# Designing a minibinder for a Sphingomonas acyl carrier protein

The target is an acyl carrier protein from Sphingomonas, or possibly one domain of it.

Target sequence: MLDRLGLGGDGDEIEAIEDVERDFHVKIETTTAIEWRTVGDVYNALLLVLPDYVKAQPTTWRRFCRALCQVTGDDPEAVGRDTILIGRPWGVIAGIRRLFGR

Starting binder, an 87-residue helical miniprotein: SAERERRRQERKRLVPELRALSKPFLEELAKKGLSSKEVIAAGDEYAKTNPEAKKLFDALGKTLEDKESGGIEDALRFFPFLVARAQ

The predicted pose of the binder on its target:
Amino acid sequence: MLDRLGLGGDGDEIEAIEDVERDFHVKIETTTAIEWRTVGDVYNALLLVLPDYVKAQPTTWRRFCRALCQVTGDDPEAVGRDTILIGRPWGVIAGIRRLFGR
Amino acid sequence: SAERERRRQERKRLVPELRALSKPFLEELAKKGLSSKEVIAAGDEYAKTNPEAKKLFDALGKTLEDKESGGIEDALRFFPFLVARAQ
């Protein structure tokens, strides 16, 4: 299980959320976003706005992880509920080997 | 797409600038244990009393894909992320 995502918090977290919203055609409520620490926290917020039939699909978690990981290139199959959401506070450190990051 | 990349690069410039401008304010908010709604309201008041912050929030709002009002209200939806990182 991946310990942390490569999100740096320089706007890439906004893009990651927008990617999830676009994929699922919903707008995630951010009223608890100050408390979000992990990928699972975002997923729980997504579940609050998803239709029941989407929540019931066994593939919804993987679909969420694939959308969430688009901006960083992290392996969505390695993501767990406890993976830290903003794991690279300055995009220079670990996830930075993306060719055009800071 | 080219438009998506342009928005990404603009946010990459704007978010650090807004965070740097707002750092003392963000640090104080982070200590108070406020709800996200309270943080968004504080951000709105901050923008009203700090023209440089308002400019950055407005510019940030224009980079968003799903715009309801096309401005600062859309950007304020993400202000809790800035506060959470002030720790």
């Amino acid at each position: 299980m991946l310990d942390r995502l490569g999100l740096g918090g320089d706007g890439d977290e906004i893009e990651a959320i927008e990617d999830v919203e676009r994929d699922f055609h919903v707008k995630i409520e951010t009223t608890t976003a100050i408390e979000w620490r992990t990928v699972g926290d975002v997923y729980n917020a997504l579940l609050l706005v998803l239709p029941d039939y989407v929540k019931a699909q066994p593939t919804t978690w993987r679909r969420f992880c694939r959308a969430l990981c688009q901006v960083t290139g992290d392996d969505p199959e390695a993501v767990g509920r406890d993976t830290i959401l903003i794991g690279r506070p300055w995009g220079v450190i670990a996830g930075i080997r993306r060719l055009f990051g800071r | 797409s080219a438009e998506r990349e342009r928005r990404r690069q603009e946010r990459k410039r704007l978010v650090p600038e807004l965070r740097a401008l707002s750092k003392p304010f963000l640090e104080e908010l982070a200590k108070k244990g406020l709800s996200s709604k309270e943080v968004i309201a504080a951000g709105d008041e901050y923008a009203k009393t700090n023209p440089e912050a308002k400019k950055l929030f407005d510019a940030l709002g224009k980079t968003l894909e799903d715009k309801e009002s096309g401005g600062i209200e859309d950007a304020l939806r993400f202000f809790p992320f800035l506060v959470a990182r002030a720790q």

The site includes a target helix bearing Ile14 and Ile17 among acidic residues, a loop from Gly8 to Gly11, and a stretch from Lys27 to Trp36. All structures and binding effects here come from computation, not experiment.

Every swap is in the binder. Each variant is built from and compared with the working design, the best so far.

## Phe78Tyr/Pro80Met/Phe81Leu

In helix 4, Phe78 rests against target Ile14 and Ile17, Pro80 against target Ala33 and Ile34, and Phe81 against target Glu13, Ile17 and Trp36. Do these swaps leave predicted binding unchanged?

No, it goes down. Tyr78 adds a hydrogen bond to target Glu21, but Met80 trades target Ile34 for Thr31, and binder Ser36 loses its bonds to the backbone of target Ala33 and Ile34. That disturbance may outweigh the gain.

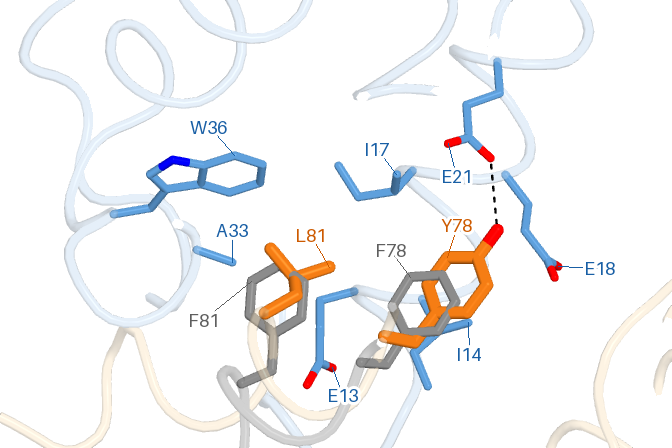
Phe81Leu and Phe78Tyr near target Ile14, Ile17, Glu21 and Trp36, with old side chains gray, new ones orange and target residues blue. The close-ups each come from a single predicted structure, whose polar contacts are dashed; a bond that most other predictions lack is treated as absent in the text.

## Glu10Leu/Arg13Lys/Phe78Tyr

Glu10 and Arg13, in helix 1, make no lasting target contact, while Phe78 covers target Ile14 and Ile17. Tighter or looser predicted binding after these swaps?

Tighter, and this becomes the working design. Tyr78 keeps both isoleucine contacts, with no hydrogen bond to target Glu21 this time. Leu10 and Lys13 remain off the interface, so the contacts do not reveal which swap helps.

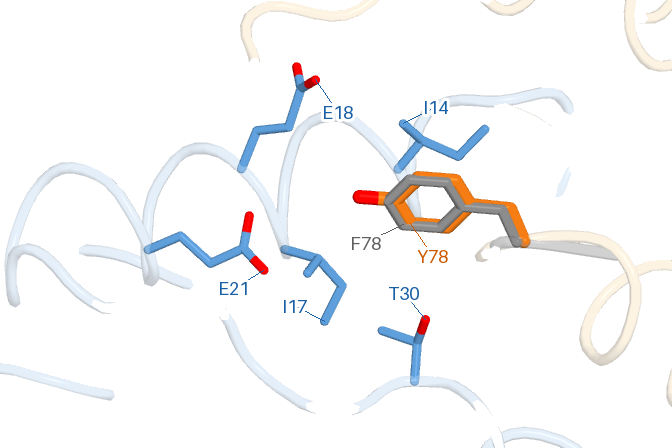
Phe78Tyr beside target Ile14, Ile17 and Glu21.

## Leu34Gln/Pro80Met

Leu34, in a loop, only grazes target Ile34, and Pro80 sits against target Ala33 and Ile34. Is this variant a stronger binder?

No, it is predicted to be much weaker, with no reliable docked structure. A long methionine may fit poorly where compact proline sat, though the polar glutamine could also contribute.

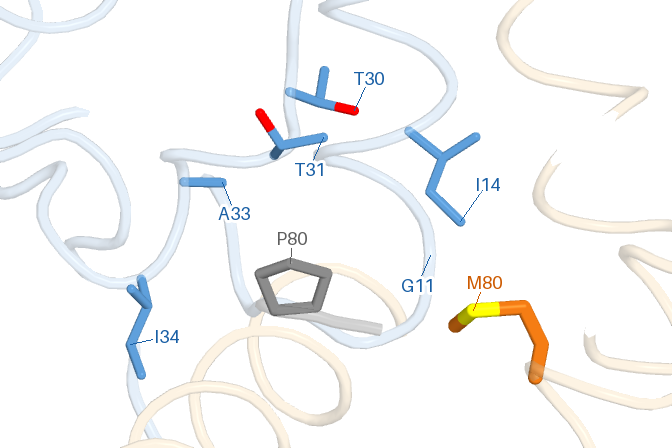
Pro80Met laid onto the earlier design's pose, near target Thr31, Ala33 and Ile34.

## Lys12Val

Lys12, in helix 1, just brushes target Asp10. Would dropping this variant from the panel mean missing a better binder?

No, predicted binding declines sharply. Val12 still brushes target Asp10, and binder Arg19 gains a salt bridge there, while binder Arg4 stops packing against target Glu15. These shifts hardly explain so large a loss. Valine's poor helix propensity and the removal of positive charge near an acidic surface are possible causes.

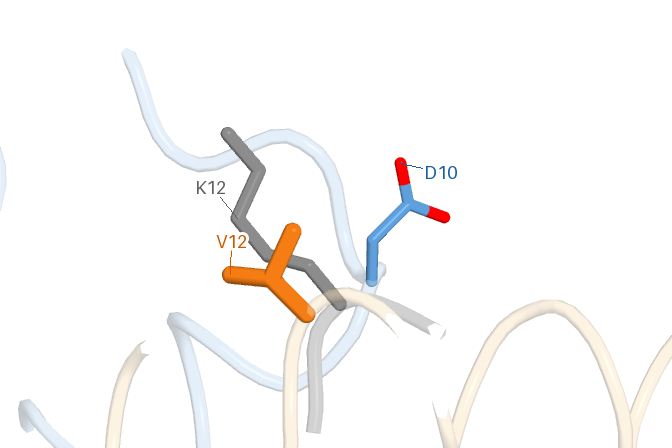
Lys12Val beside target Asp10.

## Val15Tyr/Ser36Asp/Arg85Phe

Val15 in helix 1 lies against target Asp10 and Gly11. Ser36 in helix 2 hydrogen-bonds to the backbone of target Thr31. Arg85 in helix 4 bonds to the backbone of target Gly8 and touches target Ile86 and Pro89. Does this variant represent an improvement?

No, it is a large predicted regression, with no dependable pose. Tyrosine may crowd the target loop, aspartate may repel backbone carbonyls, and phenylalanine cannot donate arginine's hydrogen bond.

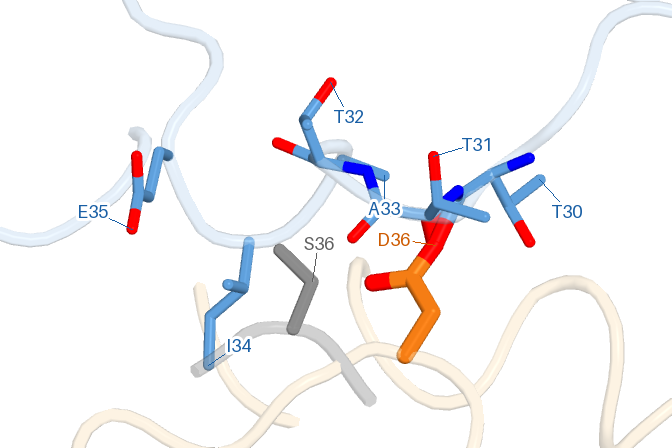
Ser36Asp beside the target stretch from Thr30 to Glu35.

## Glu27Gln/Pro80Met

Glu27, in helix 1, has no regular target partner, and Pro80 meets target Ala33 and Ile34. Does this pair leave predicted binding unchanged?

No, it falls steeply. Met80 keeps those neighbors and adds target Thr31, but binder Arg77 loses its hydrogen bond to the backbone of target Ile28. Extra bulk at position 80 may unsettle this edge of the interface, although it is not the only change.

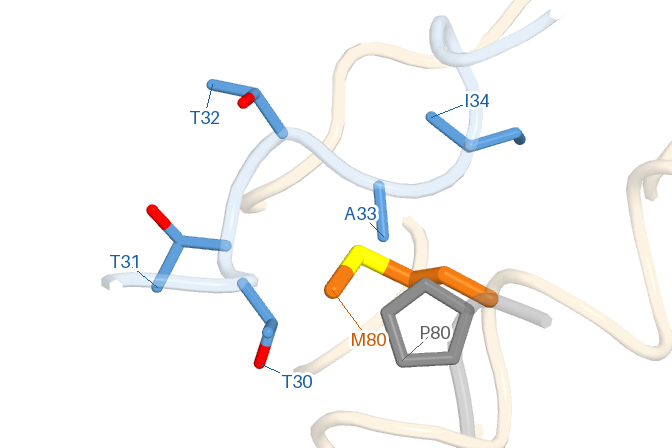
Pro80Met near target Thr31, Ala33 and Ile34.

## Leu21Val/Pro80Met/Phe81Leu

Leu21, in helix 1, is off the interface. Pro80 contacts target Ala33 and Ile34, and Phe81 contacts target Glu13, Ala33 and Trp36. Tighter or looser in the model?

Much looser. Met80 reaches target Thr30, and Leu81 gives up target Ala33. Binder Arg77 and Arg85 lose hydrogen bonds to target Thr30 and Gly8, respectively, which suggests that helix 4 sits less well.

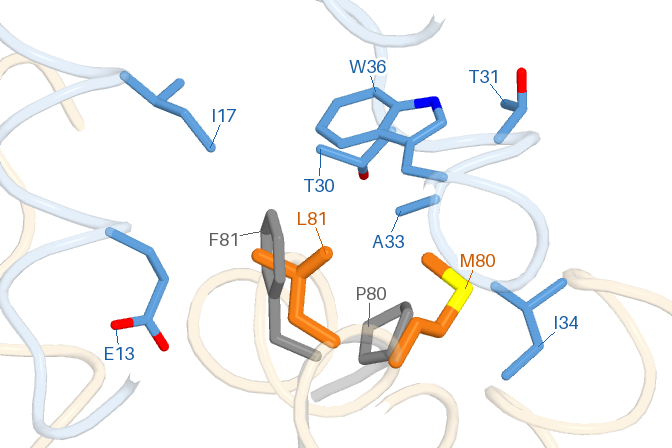
Phe81Leu and Pro80Met near target Glu13, Thr30, Ala33, Ile34 and Trp36.

## Lys62Glu/Asp74Asn/Pro80Met

Neither Lys62 in helix 3 nor Asp74 in helix 4 steadily touches the target, while Pro80 adjoins target Ala33 and Ile34. Is this variant a stronger binder?

No, it is predicted to be weaker. Met80 keeps proline's partners, but binder Arg77 again loses its bond to target Ile28. Methionine here has accompanied a loss with several different companions, making it the likely culprit even without a test on its own.

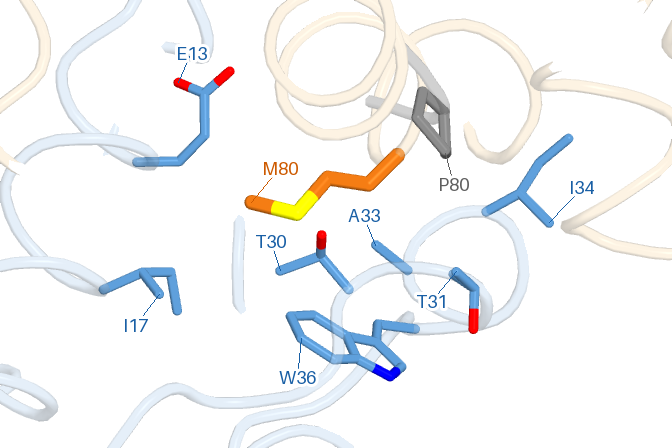
Pro80Met near target Thr30, Ala33 and Ile34.

## Arg8Tyr/Val15Arg/Tyr78Ile

Arg8, in helix 1, forms a salt bridge with target Glu15. Val15 meets target Asp10 and Gly11, and Tyr78 covers target Ile14 and Ile17. Suppose this variant is set aside: is a better binder overlooked?

No, predicted binding drops greatly, and no convincing complex emerges. Losing a charge pair, placing a long side chain against the target loop and removing an aromatic ring could each contribute.

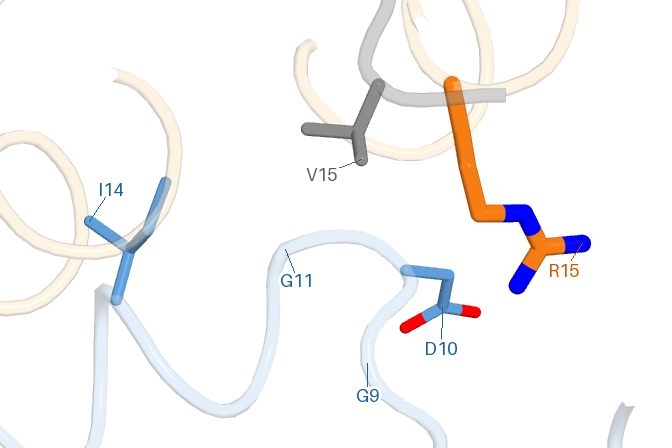
Val15Arg laid onto the earlier design's pose, near target Gly9, Asp10, Gly11 and Ile14.

## Glu65Ala

Glu65, in the loop before helix 4, forms a salt bridge with target Arg22. Its backbone hydrogen-bonds to target Glu18, whose like charge lies close by. Does alanine improve binding?

No, the prediction is a regression. Ala65 has no steady contact with the target. Relieving the repulsion apparently fails to repay the loss of a polar side chain that can reach target Arg22.

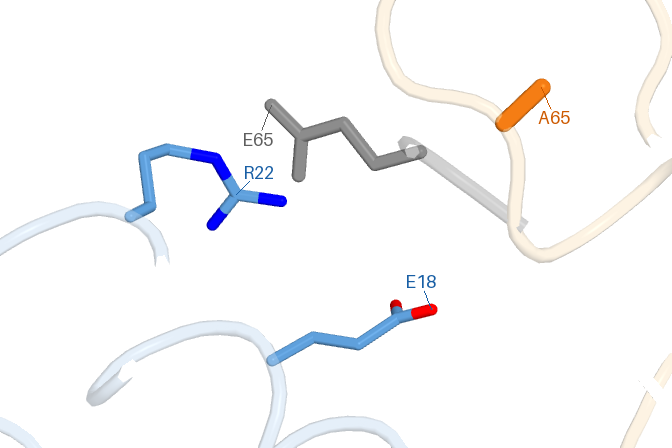
Glu65Ala beside target Glu18 and Arg22.

## Arg8Gln/Leu60Ser

Arg8 pairs with target Glu15, and Leu60 in helix 3 lightly touches target Ile14. Do these swaps leave predicted binding unchanged?

No, it goes far down, with no trustworthy pose. Neutral glutamine cannot make the salt bridge, and serine may weaken hydrophobic packing within the binder or against the target.

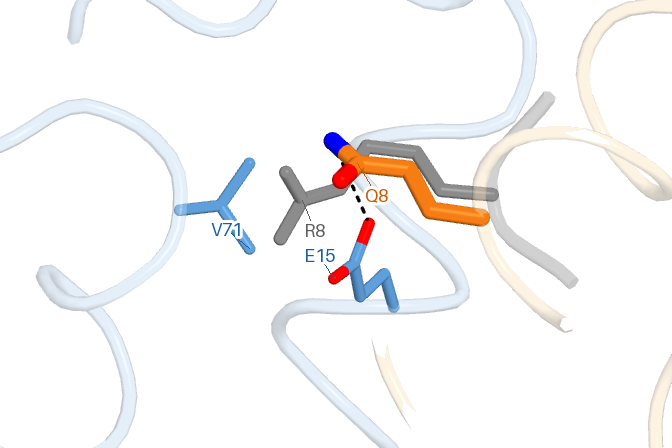
Arg8Gln near target Glu15 and Val71.

## Gly71Pro

Gly71, in helix 4, makes no persistent target contact. Tighter or looser predicted binding with proline?

Tighter, and the swap joins the working design. Pro71 does not engage the target either, so contacts offer no explanation. Proline restricts a backbone that glycine leaves flexible and may help hold helix 4 in position.

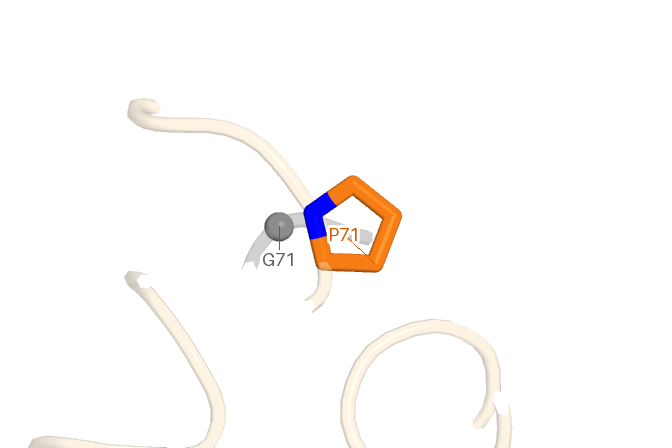
Gly71Pro, with no target residue close enough to be drawn.

## Arg77Leu/Tyr78Asn/Phe81Glu

In helix 4, Arg77 forms a salt bridge with target Glu21, leans on target Lys27 and bonds to the backbone of target Ile28. Tyr78 covers target Ile14 and Ile17, and Phe81 meets target Glu13, Ala33 and Trp36. Is this variant a stronger binder?

No, it is predicted to be far weaker and finds no reliable pose. The swaps plausibly invert the needed chemistry, placing a nonpolar group at a charge pair, polar groups on hydrophobic surface, and an acid beside target Glu13.

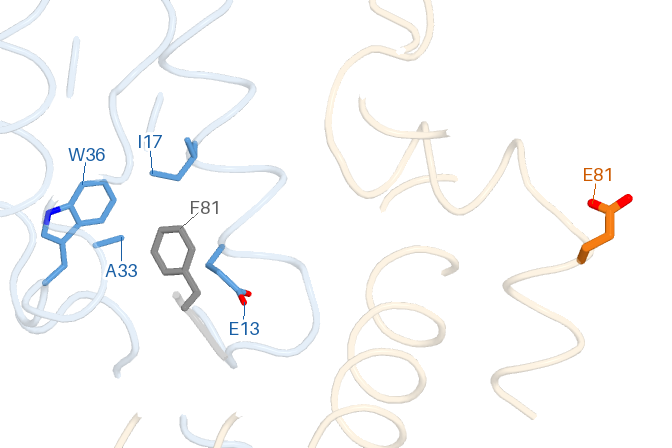
Phe81Glu laid onto the earlier design's pose, near target Glu13, Ile17, Ala33 and Trp36.

## Ser36Arg/Arg77Lys

Ser36 bonds to the backbone of target Thr31 and Thr32, while Arg77 engages target Glu21, Lys27 and Ile28. It is tempting to drop this variant. Would that mean missing a better binder?

No, predicted binding declines heavily. Arg36 holds only target Thr31, and Lys77 has just a backbone hydrogen bond to target Thr30. Charge alone seems insufficient at position 77, since lysine lacks arginine's branched hydrogen-bonding group. Bulk at position 36 may also cost something.

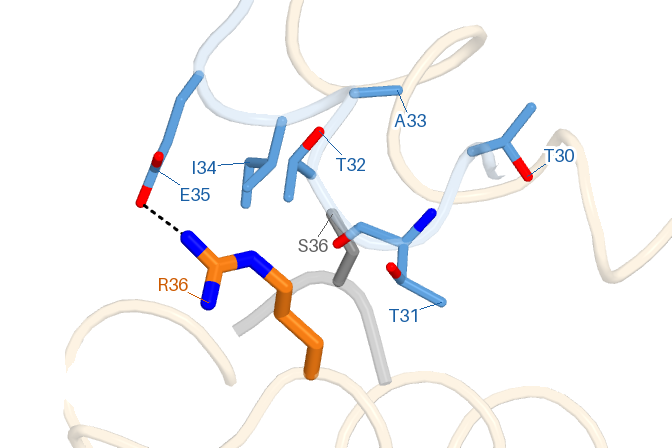
Ser36Arg near target Thr31, Thr32 and Ile34.

## Glu65Gln/Asp66Ala/Ala84Lys

In the loop, Glu65 contacts target Glu18 and pairs with target Arg22, and Asp66 pairs with target Lys27. Ala84, in helix 4, touches target Ile34. Does this variant represent an improvement?

No, predicted binding is about the same, and the working design stays. Gln65 hydrogen-bonds to target Arg22 and keeps the backbone bond to target Glu18 without the repulsion. Ala66 loses its salt bridge, while Lys84 adds a bond to the backbone of target Ile34. Gains and losses may cancel.

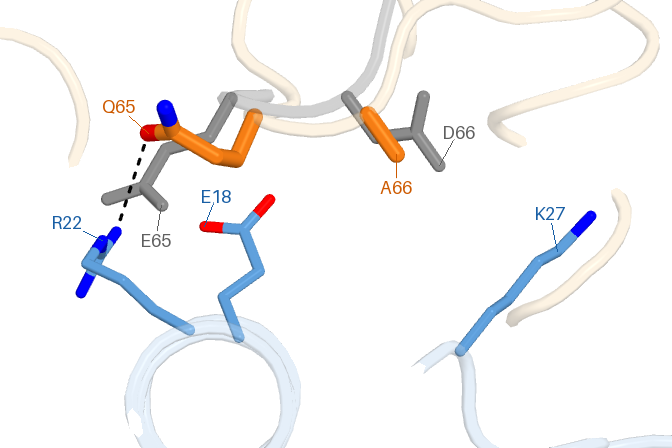
Glu65Gln and Asp66Ala near target Glu18, Arg22 and Lys27.

## Phe81Leu/Leu82Met

Phe81 contacts target Glu13, Ala33 and Trp36, and its neighbor Leu82 has no steady target partner. Does this pair leave predicted binding unchanged?

No, it goes up, and both swaps enter the working design. Leu81 keeps target Glu13 and Trp36, Met82 stays off the interface, and binder Arg85 gains a bond to the backbone of target Gly9. The pair may let helix 4 settle better. Both earlier losses involving Leu81 also carried Met80.

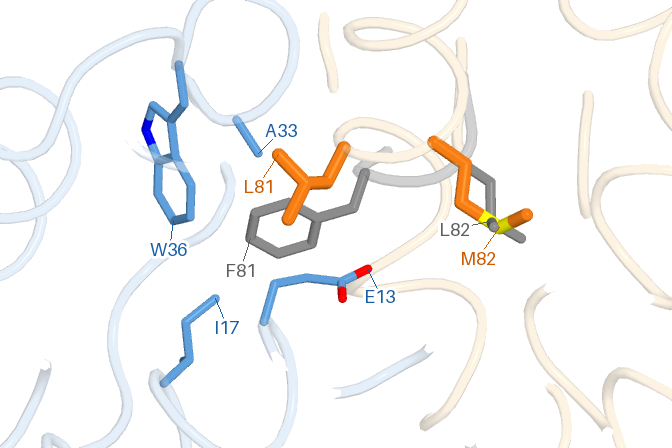
Phe81Leu and Leu82Met near target Glu13, Ala33 and Trp36.

## Arg4Gln/Val83Ile/Arg85Tyr

Arg4, in helix 1, forms salt bridges with target Glu15 and Asp19. Val83, in helix 4, touches target Ile34. Arg85 bonds to the backbone of target Gly8 and Gly9 and rests on target Ile86. Tighter or looser in the model?

Far looser. Ile83 keeps its contact, but Gln4 merely grazes target Arg22, and Tyr85 lies against target Gly9 and Ile86 without the hydrogen bonds. Losing the arginines' polar interactions is the likely cause.

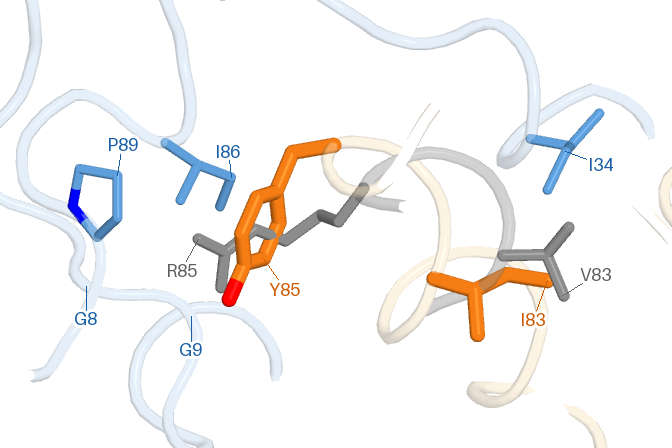
Arg85Tyr and Val83Ile near target Gly8, Gly9, Ile34 and Ile86.

## Lys12Arg/Tyr78Ser

Lys12 brushes target Asp10, and Tyr78 spans target Ile14 and Ile17. Is this variant a stronger binder?

No, it is predicted to be much weaker. Arg12 makes only glancing contacts, Ser78 no longer reaches target Ile17, and binder Arg4 loses target Glu15. Serine is probably too small to cover the isoleucines, though position 12 has proved sensitive too.

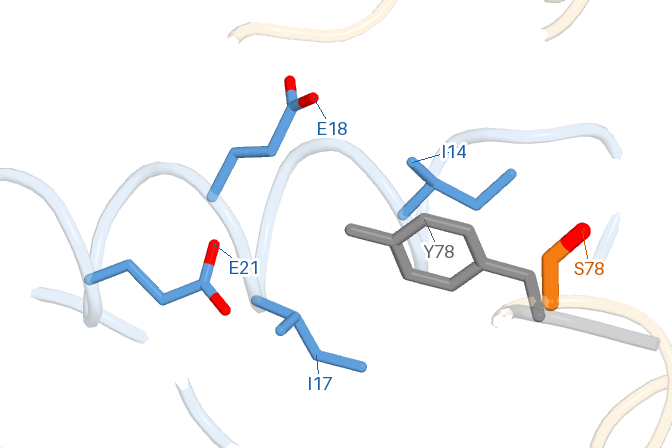
Tyr78Ser beside target Ile14, Ile17 and Glu21.

## Ala20Phe

Ala20, in helix 1, has no lasting contact with the target. Would leaving this variant out mean missing a better binder?

No, predicted binding declines sharply, and no credible pose remains. The contacts do not explain this. A bulky ring may disturb the binder's fold or obstruct the target's approach.

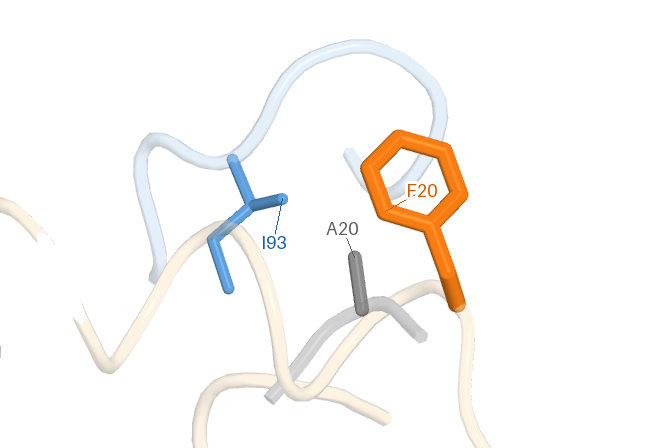
Ala20Phe laid onto the earlier design's pose, near target Ile93.

## The resulting design

The best design carries Glu10Leu/Arg13Lys/Gly71Pro/Phe78Tyr/Phe81Leu/Leu82Met. It is predicted to bind far better than the start, with a confidently modelled interface.

Final sequence: SAERERRRQLRKKLVPELRALSKPFLEELAKKGLSSKEVIAAGDEYAKTNPEAKKLFDALGKTLEDKESGPIEDALRYFPLMVARAQ

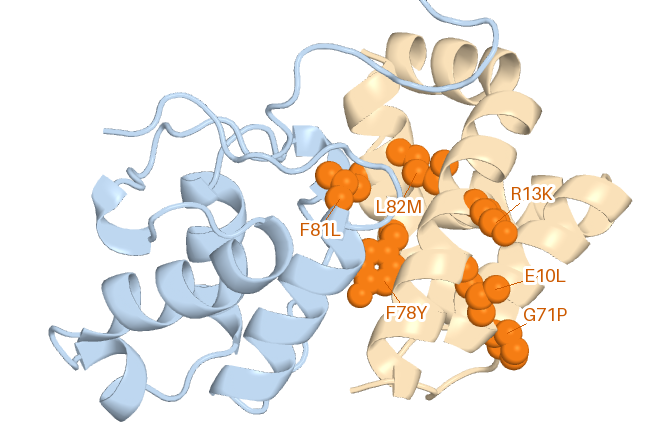
The whole final complex, with the target pale blue, the binder pale orange and side chains that differ from the start as orange spheres.

## What this target wants

The predictions favor a hydrophobic center on binder helix 4: an aromatic residue at 78 over target Ile14 and Ile17, a nonpolar one such as leucine at 81 against target Trp36, and proline at 80 beside target Ala33 and Ile34.

Around that center, they favor binder arginines at 4 and 8 for target Glu15 and Asp19, at 77 for target Glu21 and the Ile28 backbone, and at 85 for the backbone of target Gly8 and Gly9. Compact binder Val15 and Ser36 suit the close approaches to the target's backbone, and binder position 65 appears to need a polar group that reaches target Arg22. Many of these preferences are inferred from combined swaps.

Single swaps support keeping binder Lys12 and Ala20 and placing proline at 71, so positions with little or no target contact also matter. The predictions argue against methionine at 80, small side chains at 78, bulk at 15, 20 or 36, and replacing the arginines at 4, 8, 77 and 85.